The target is a SAM domain-containing protein from Timema.

Target sequence: MEPDSSTSELKRKPYPAFLRQPDGLNASQKELFLWAKHSYYLNKSVQRALSWGNPSSWSVLDVAKFVATIPGCELKAYIFIQEEIDGETFLMMAQSDLVKLMGFKLGPAVKIYNSIVLLRMKWNV

Starting minibinder: MTKEEIIEKLAKKFVEENKVMIELYYEYYKEKRGDDISLEEFEKLFEEALKAFFRENGEEKELKEELE

Structure prediction before any mutation:
Amino acid sequence: MEPDSSTSELKRKPYPAFLRQPDGLNASQKELFLWAKHSYYLNKSVQRALSWGNPSSWSVLDVAKFVATIPGCELKAYIFIQEEIDGETFLMMAQSDLVKLMGFKLGPAVKIYNSIVLLRMKWNV
Amino acid sequence: MTKEEIIEKLAKKFVEENKVMIELYYEYYKEKRGDDISLEEFEKLFEEALKAFFRENGEEKELKEELE
């Protein structure tokens, strides 16, 4: 479901082994495979960002830096600078805020919201 | 451990550590498909998808480091 900003079809050669899918997957399995891949890499981005310190204390630039690490959301990062979203505000955002107030398409909005959920969950552990 | 044993443990650990995120994806999956699948069944399907991803894309050494 990630068209041009992530790991899309026409760029097979520049994308390494993590783009390979098993043969014979039906449509439901292909979707789950893509979501599993995305969730794995999102988790890595979150783990790295947690080493920066408490996400609620992140500056506007820290938030934008984090968003830039999310696959498929790199070009959306500076919108958070434009909207002056610091860490405290970022952690309070709902998916609908991303779509309705900031104009994100549903795909990137889901990814960014899931990153917020992961930040909150993993910081407290 | 064999590569497959590493993959099984890693996928199980990932699902356990990320249940809230997987539940959010479950709600999206149910709405989109209109399936009458339980959360438990979905988690098993997601876990199998993770294993497939690790088999096709993971190097044994890197996967072992992730498990630890």

All structures and changes in binding described here are computer predictions, with nothing measured in the lab.

## Position 14

What does Phe14Trp do in the binder's first helix? The mutant is predicted to bind worse than the starting design, our initial baseline. Both rings lie against the target's Ser39, Tyr40 and Asn43, so the contacts don't explain the drop; the larger indole may simply fit less comfortably.

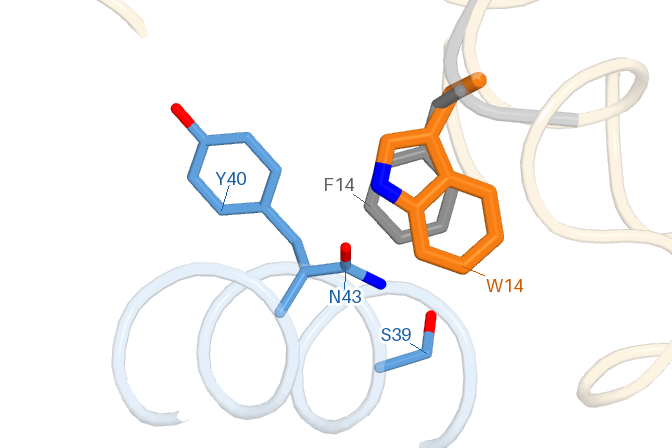
Phe14Trp, with the old side chain in gray, the new one in orange and the target's Ser39, Tyr40 and Asn43 in blue. The close-ups each come from a single predicted structure, whose polar contacts are dashed; some don't hold up in repeat predictions, and the text doesn't count them.

## Positions 17, 18 and 28

How do Glu17Gln in helix 1, Asn18Met in the following loop and Tyr28Trp in helix 2 fare together? Predicted binding is worse. Position 17 stays marginal, while Met18 trades hydrogen bonds to the target's Asn43 and Lys122 for packing on Ser39 and Asn43. The ring at 28 shifts from the target's Trp35 to Leu106. Either change could be costly.

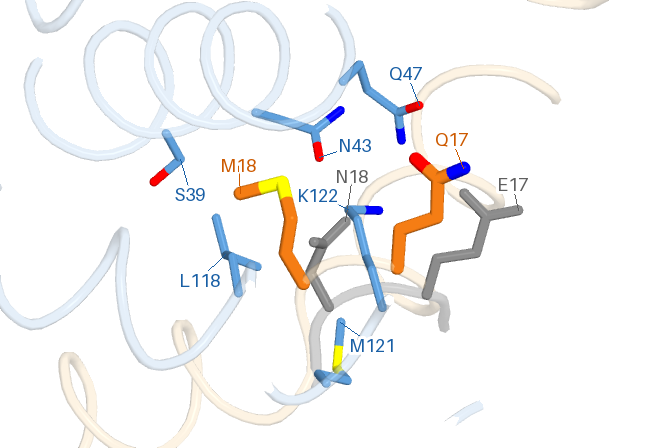
Asn18Met and Glu17Gln near the target's Ser39, Asn43 and Lys122.

## Position 20

What happens with Val20Glu, early in helix 2? Predicted binding is about the same, so valine stays. Glutamate keeps valine's contact with the target's Met121 and adds Val117, perhaps packing with its carbon stem while its charge remains in water.

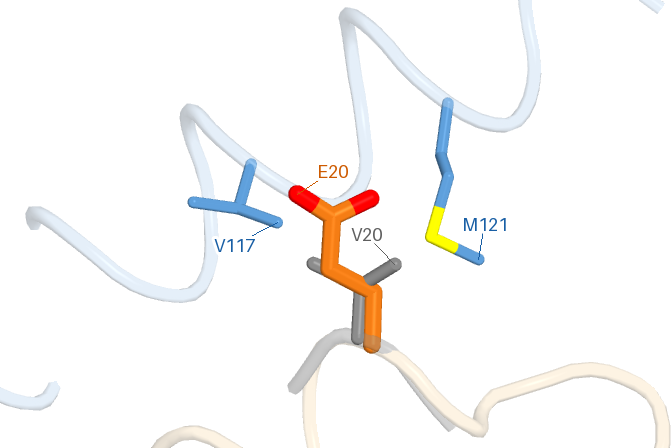
Val20Glu beside the target's Val117 and Met121.

## Position 29

And Tyr29Trp, farther along helix 2? This mutant is predicted to bind much like the baseline and is not kept. Tyrosine hydrogen-bonds to the target's Ser28 and rests on Leu32; tryptophan loses the bond but spreads across Ser28, Glu31, Leu32 and Trp35. Loss and gain may cancel.

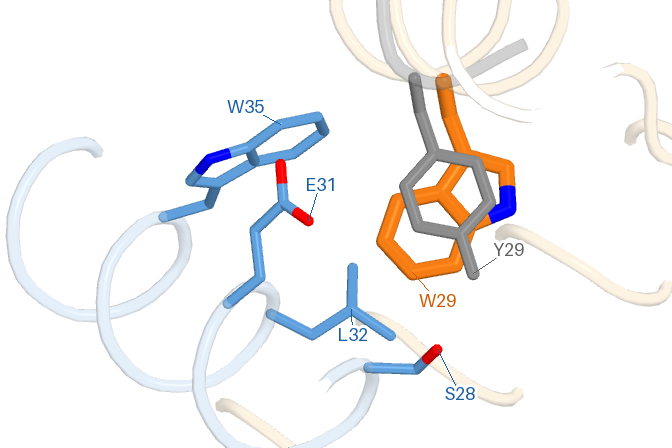
Tyr29Trp with the target's Ser28, Glu31, Leu32 and Trp35.

## Position 24

What comes of Leu24Pro in the same helix? The prediction is essentially unchanged, and the baseline stands. Leucine lies against the target's Tyr113 and Val117, whereas proline only grazes Asn114. Since proline also tends to disrupt helices, the contacts leave this tolerance unexplained.

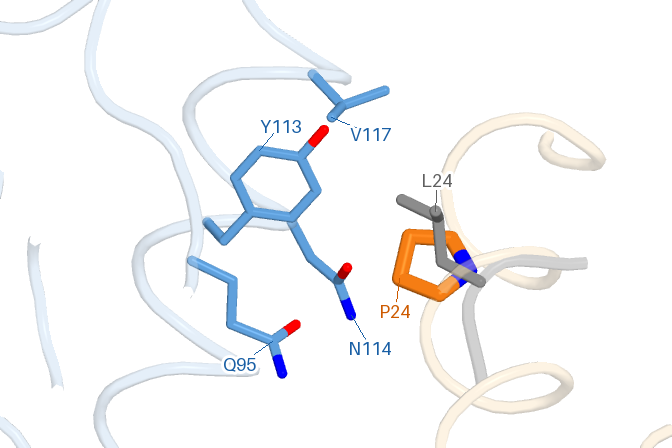
Leu24Pro near the target's Tyr113, Asn114 and Val117.

## Positions 33, 56 and 58

What about Arg33Phe in helix 2, Glu56Leu in helix 3 and Gly58Leu in the next loop? The mutant is predicted to bind better and becomes the baseline. The binder's Phe33 gives up arginine's salt bridge to the target's Glu31 but covers Ala27, Ser28 and Glu31. Leu56 replaces a backbone hydrogen bond to the target's Arg20 with packing along Arg20, Gln21, Pro22 and Phe33. Leu58 reaches the target's Tyr40, where glycine had no lasting contact. Burying more nonpolar surface probably helps, though no single swap can be credited.

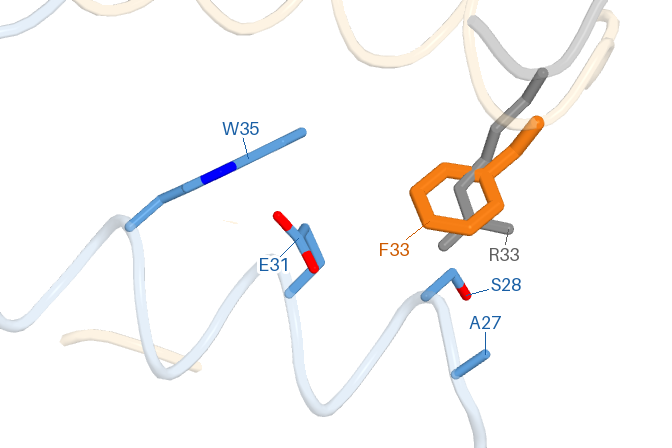
Arg33Phe by the target's Ala27, Ser28 and Glu31.

## Positions 21, 51 and 57

How does the design respond to Met21Gln in helix 2 with Lys51Glu and Asn57Glu in helix 3? It is predicted to bind worse. Gln21 gains a hydrogen bond to the target's Asn43 but leaves Ser39, and Glu57 bonds to Tyr41 instead of the Arg20 backbone. Position 51 stays out of the interface. The binder's Leu58 and Glu66 both lose the target's Tyr40, so the new bonds may not repay the lost packing.

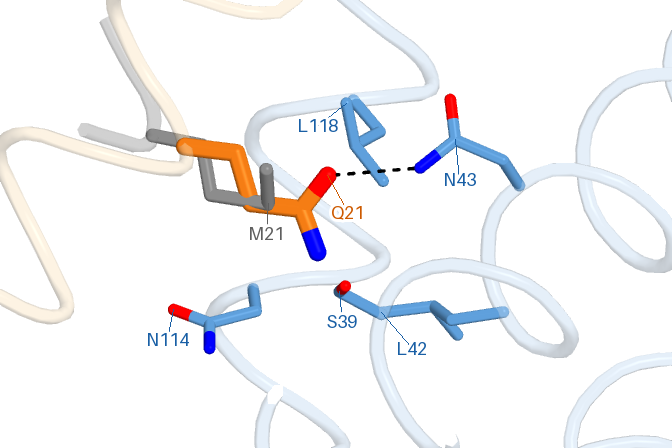
Met21Gln among the target's Ser39, Asn43 and Leu118.

## Positions 45, 53 and 58

What follows from Leu45Met and Phe53Glu in helix 3, plus Leu58Tyr in the loop? Predicted binding is far worse, with no reliable placement on the target. In the baseline, Leu45 meets the target's Leu32, Leu58 meets Tyr40, and Phe53 nestles among Leu19, Phe33, Lys37, Tyr40 and Tyr41. A charge in that largely hydrophobic pocket is a plausible cause.

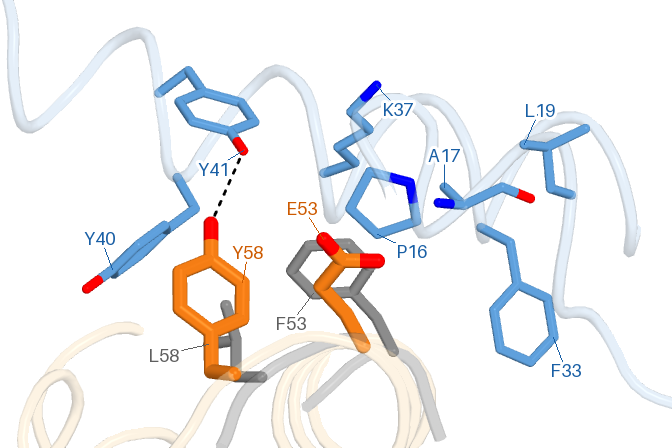
Phe53Glu and Leu58Tyr with the target's Phe33, Lys37, Tyr40 and Tyr41.

## Positions 18 and 24

Where do Asn18His in the first loop and Leu24Ile in helix 2 lead? The pair is predicted to bind better, and both swaps carry forward. Histidine preserves asparagine's hydrogen bonds to the target's Asn43 and Lys122. Isoleucine touches the target's Tyr113, Asn114 and Val117, where the baseline's leucine reaches only Val117. Wider packing with the polar links intact may explain the gain.

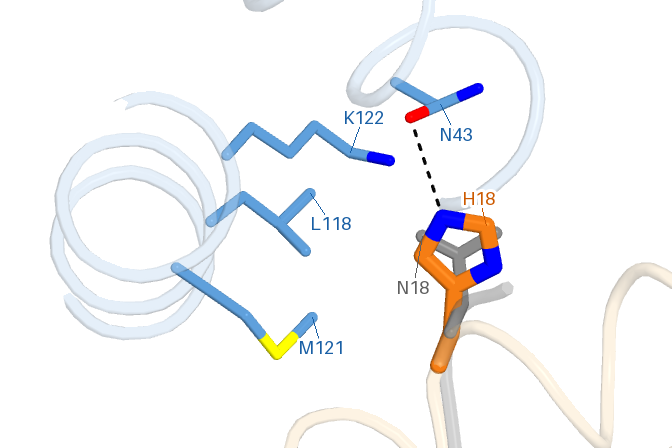
Asn18His beside the target's Asn43 and Lys122.

## Positions 21, 49 and 52

What is the effect of Met21Tyr in helix 2 with Ala49Tyr and Ala52Val in helix 3? The prediction is for far worse binding. Yet each side chain keeps its partners and adds more on the target: Tyr21 gains Leu42 and a hydrogen bond to Ser39, Tyr49 gains Gln29 and Phe33, and Val52 gains Pro22. The binder's Phe14 loses the target's Tyr40, suggesting that the added bulk disturbs the fit.

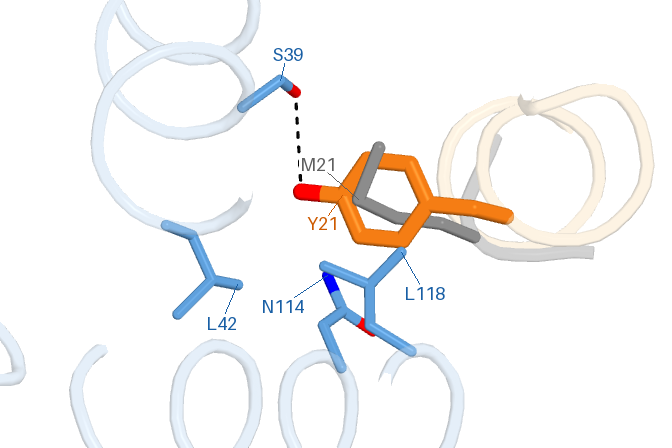
Met21Tyr with the target's Ser39, Leu42, Asn114 and Leu118.

## Positions 33 and 53

How do the binder swaps Phe33Tyr in helix 2 and Phe53Ile in helix 3 turn out? This mutant is predicted to bind far worse. Tyr33 retains its packing and adds a hydrogen bond to the target's Glu31. Ile53 meets the target's Phe18, Ala36 and Lys37 but loses Phe33, Tyr40 and Tyr41, making the missing ring the likelier cause.

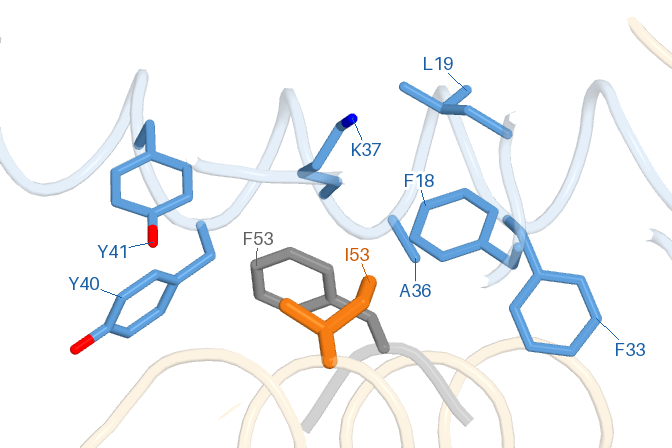
Phe53Ile near the target's Phe33, Lys37, Tyr40 and Tyr41.

## Position 57

What does Asn57Trp do alone at the end of helix 3? Binding is predicted to be worse. Asparagine's hydrogen bond to the target's Arg20 backbone gives way to bonding and packing with Tyr40. The binder's Leu58 loses that same tyrosine, so the indole may merely displace a neighbor.

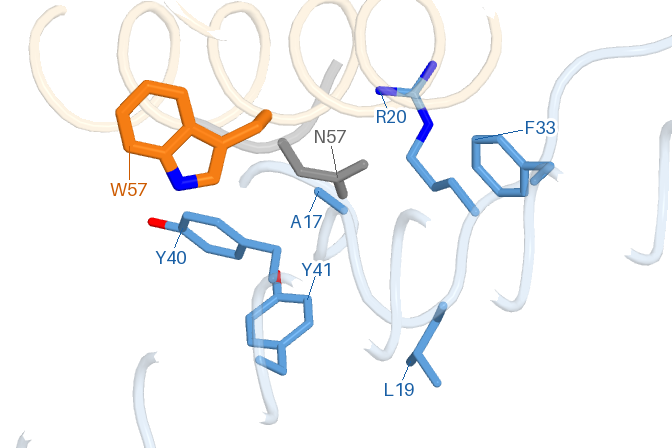
Asn57Trp with the target's Arg20 and Tyr40.

## Positions 45, 53 and 56

What if helix 3 takes Leu45Met, Phe53Tyr and Leu56Ser? Far worse binding is predicted. Met45 still meets the target's Leu32, and Tyr53 stays in the pocket, hydrogen-bonding to Tyr41 instead of packing against it. Ser56 only brushes the target's Arg20, where leucine covers Arg20 through Pro22. Both the added hydroxyl at 53 and the shortened side chain at 56 could contribute.

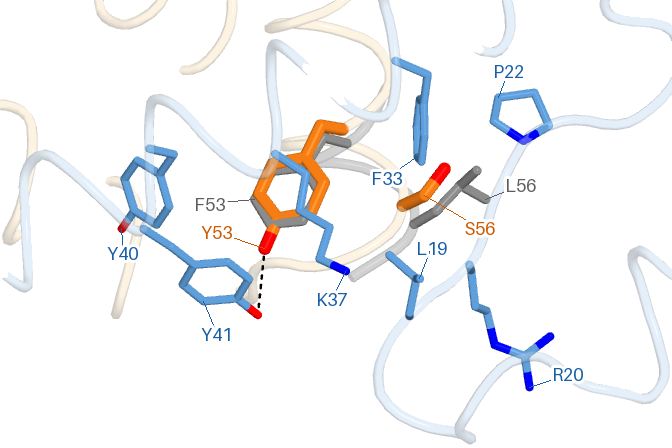
Phe53Tyr and Leu56Ser by the target's Arg20, Pro22 and Tyr41.

## Positions 20, 50 and 54

And Val20Asn in helix 2, with Leu50Phe and Phe54His in helix 3? The mutant is predicted to bind far worse, and its position on the target is uncertain. The original residues touch the target's Val117, Ala36 and Tyr40, respectively. Since position 20 tolerates glutamate, crowding at 50 or a more polar ring at 54 seems more likely responsible.

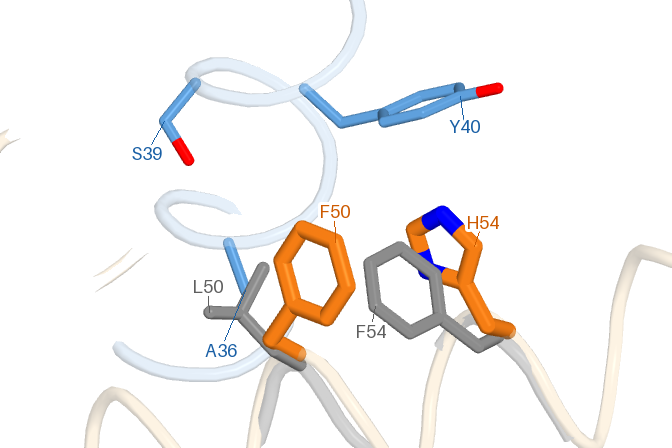
Leu50Phe and Phe54His, laid onto the baseline's pose, near the target's Ala36, Ser39 and Tyr40.

## Positions 17 and 50

What do Glu17Phe in helix 1 and Leu50Tyr in helix 3 bring? Predicted binding is far worse. Position 17 remains peripheral, and Tyr50 keeps the target's Ala36 while adding a hydrogen bond to Ser39. However, the binder's Phe14 loses Ser39, and its His18 abandons the target's Asn43 and Lys122 for other partners. A ring at 50 may crowd this region.

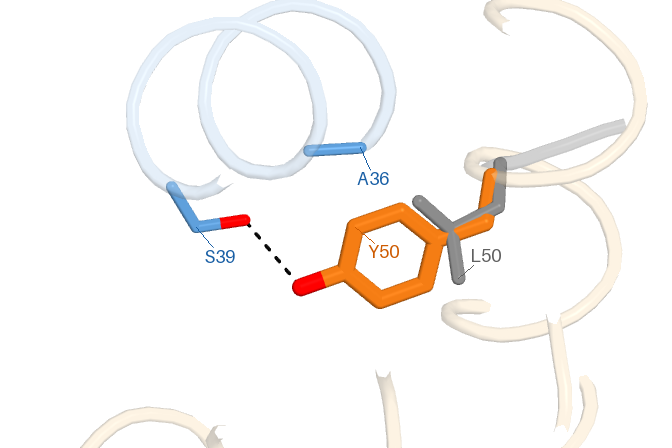
Leu50Tyr beside the target's Ala36 and Ser39.

## Position 28

How does Tyr28Leu fare in helix 2? It is predicted to bind better, making this the new baseline. Leucine keeps tyrosine's contacts with the target's Trp35, Leu106 and Val110, dropping only Gly107. A compact nonpolar side chain probably suits this greasy patch, consistent with the earlier decline in the mutant carrying tryptophan here.

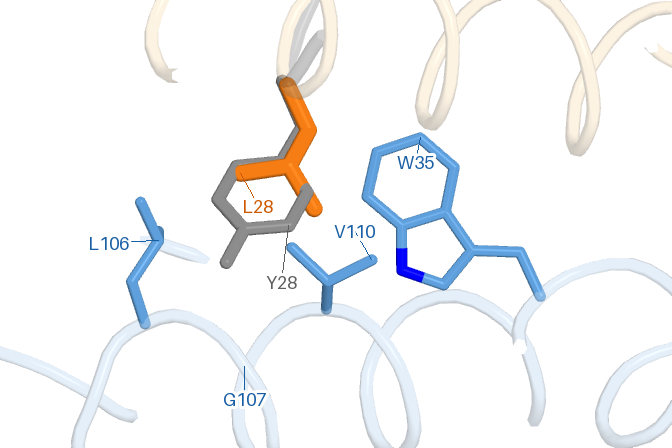
Tyr28Leu against the target's Trp35, Leu106, Gly107 and Val110.

## Positions 25 and 57

What results from Tyr25Arg in helix 2 and Asn57Ser in helix 3? The pair is predicted to bind far worse. Position 57 makes only glancing contact before and after. Arg25 keeps the target's Trp35 but loses Val110, and the binder's Ile24, Leu28 and Phe42 each lose a partner. Tyrosine's ring may help organize this hydrophobic cluster.

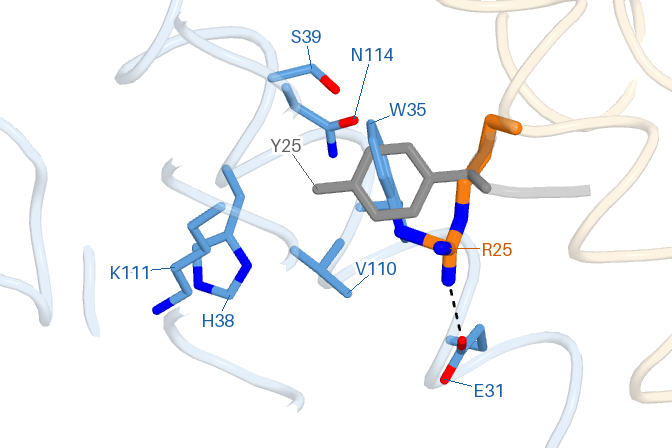
Tyr25Arg near the target's Trp35 and Val110.

## Positions 17, 25 and 53

What happens when Glu17Asp, Tyr25Val and Phe53Tyr alter helices 1, 2 and 3? Binding is predicted to be far worse. Asp17, like glutamate, only skims the target's Met121. Val25 loses the target's Val110, Tyr53 loses Tyr41, and the binder's Tyr29 and Phe42 lose Trp35. Either aromatic position could account for the drop.

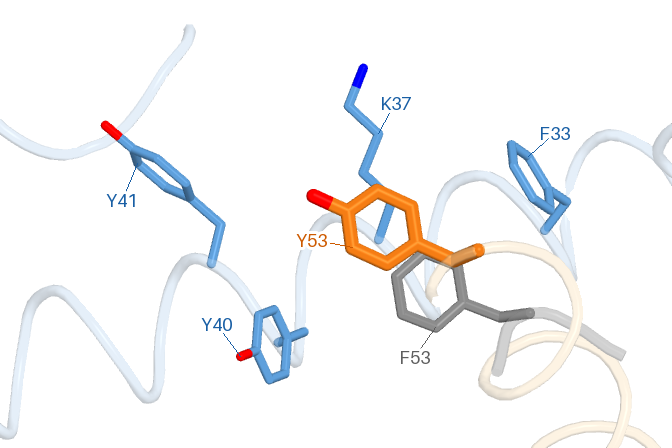
Phe53Tyr among the target's Phe33, Lys37, Tyr40 and Tyr41.

## What this target wants

The best design carries Asn18His, Leu24Ile, Tyr28Leu, Arg33Phe, Glu56Leu and Gly58Leu. It is predicted to bind far better than the start, with a confidently modelled interface.

Final sequence: MTKEEIIEKLAKKFVEEHKVMIEIYYELYKEKFGDDISLEEFEKLFEEALKAFFRLNLEEKELKEELE

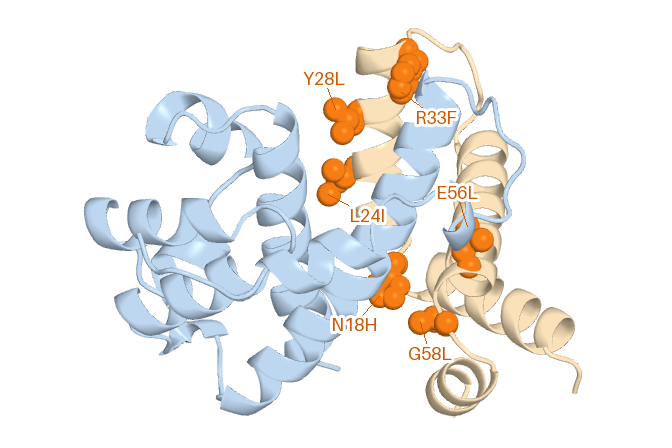
The final complex, with the target in pale blue, the binder in pale orange and the changed side chains as orange spheres.

The predictions favor close hydrophobic packing from two binder helices. On helix 2, they favor Tyr25 and a compact Leu28 against the target's Trp35 and Val110, flanked by the binder's Met21, Ile24 and Phe33. On helix 3, they favor Phe53 among the target's Phe33, Lys37, Tyr40 and Tyr41, small residues at binder positions 49 and 52, and leucine at 50 and 56. The binder's Phe14, Phe54 and Leu58 surround the target's Tyr40, while position 18 suits a polar side chain that bonds to the target's Asn43 and Lys122. Binder positions 20 and 29 allow some variation.

The predictions argue against tryptophan at binder positions 14 and 57, rings at 50, and replacing Tyr25 or Phe53, although the evidence at 25, 50 and 53 comes only from combined swaps. Extra bulk or a new hydrogen bond tends not to pay when it disturbs the packing already in place.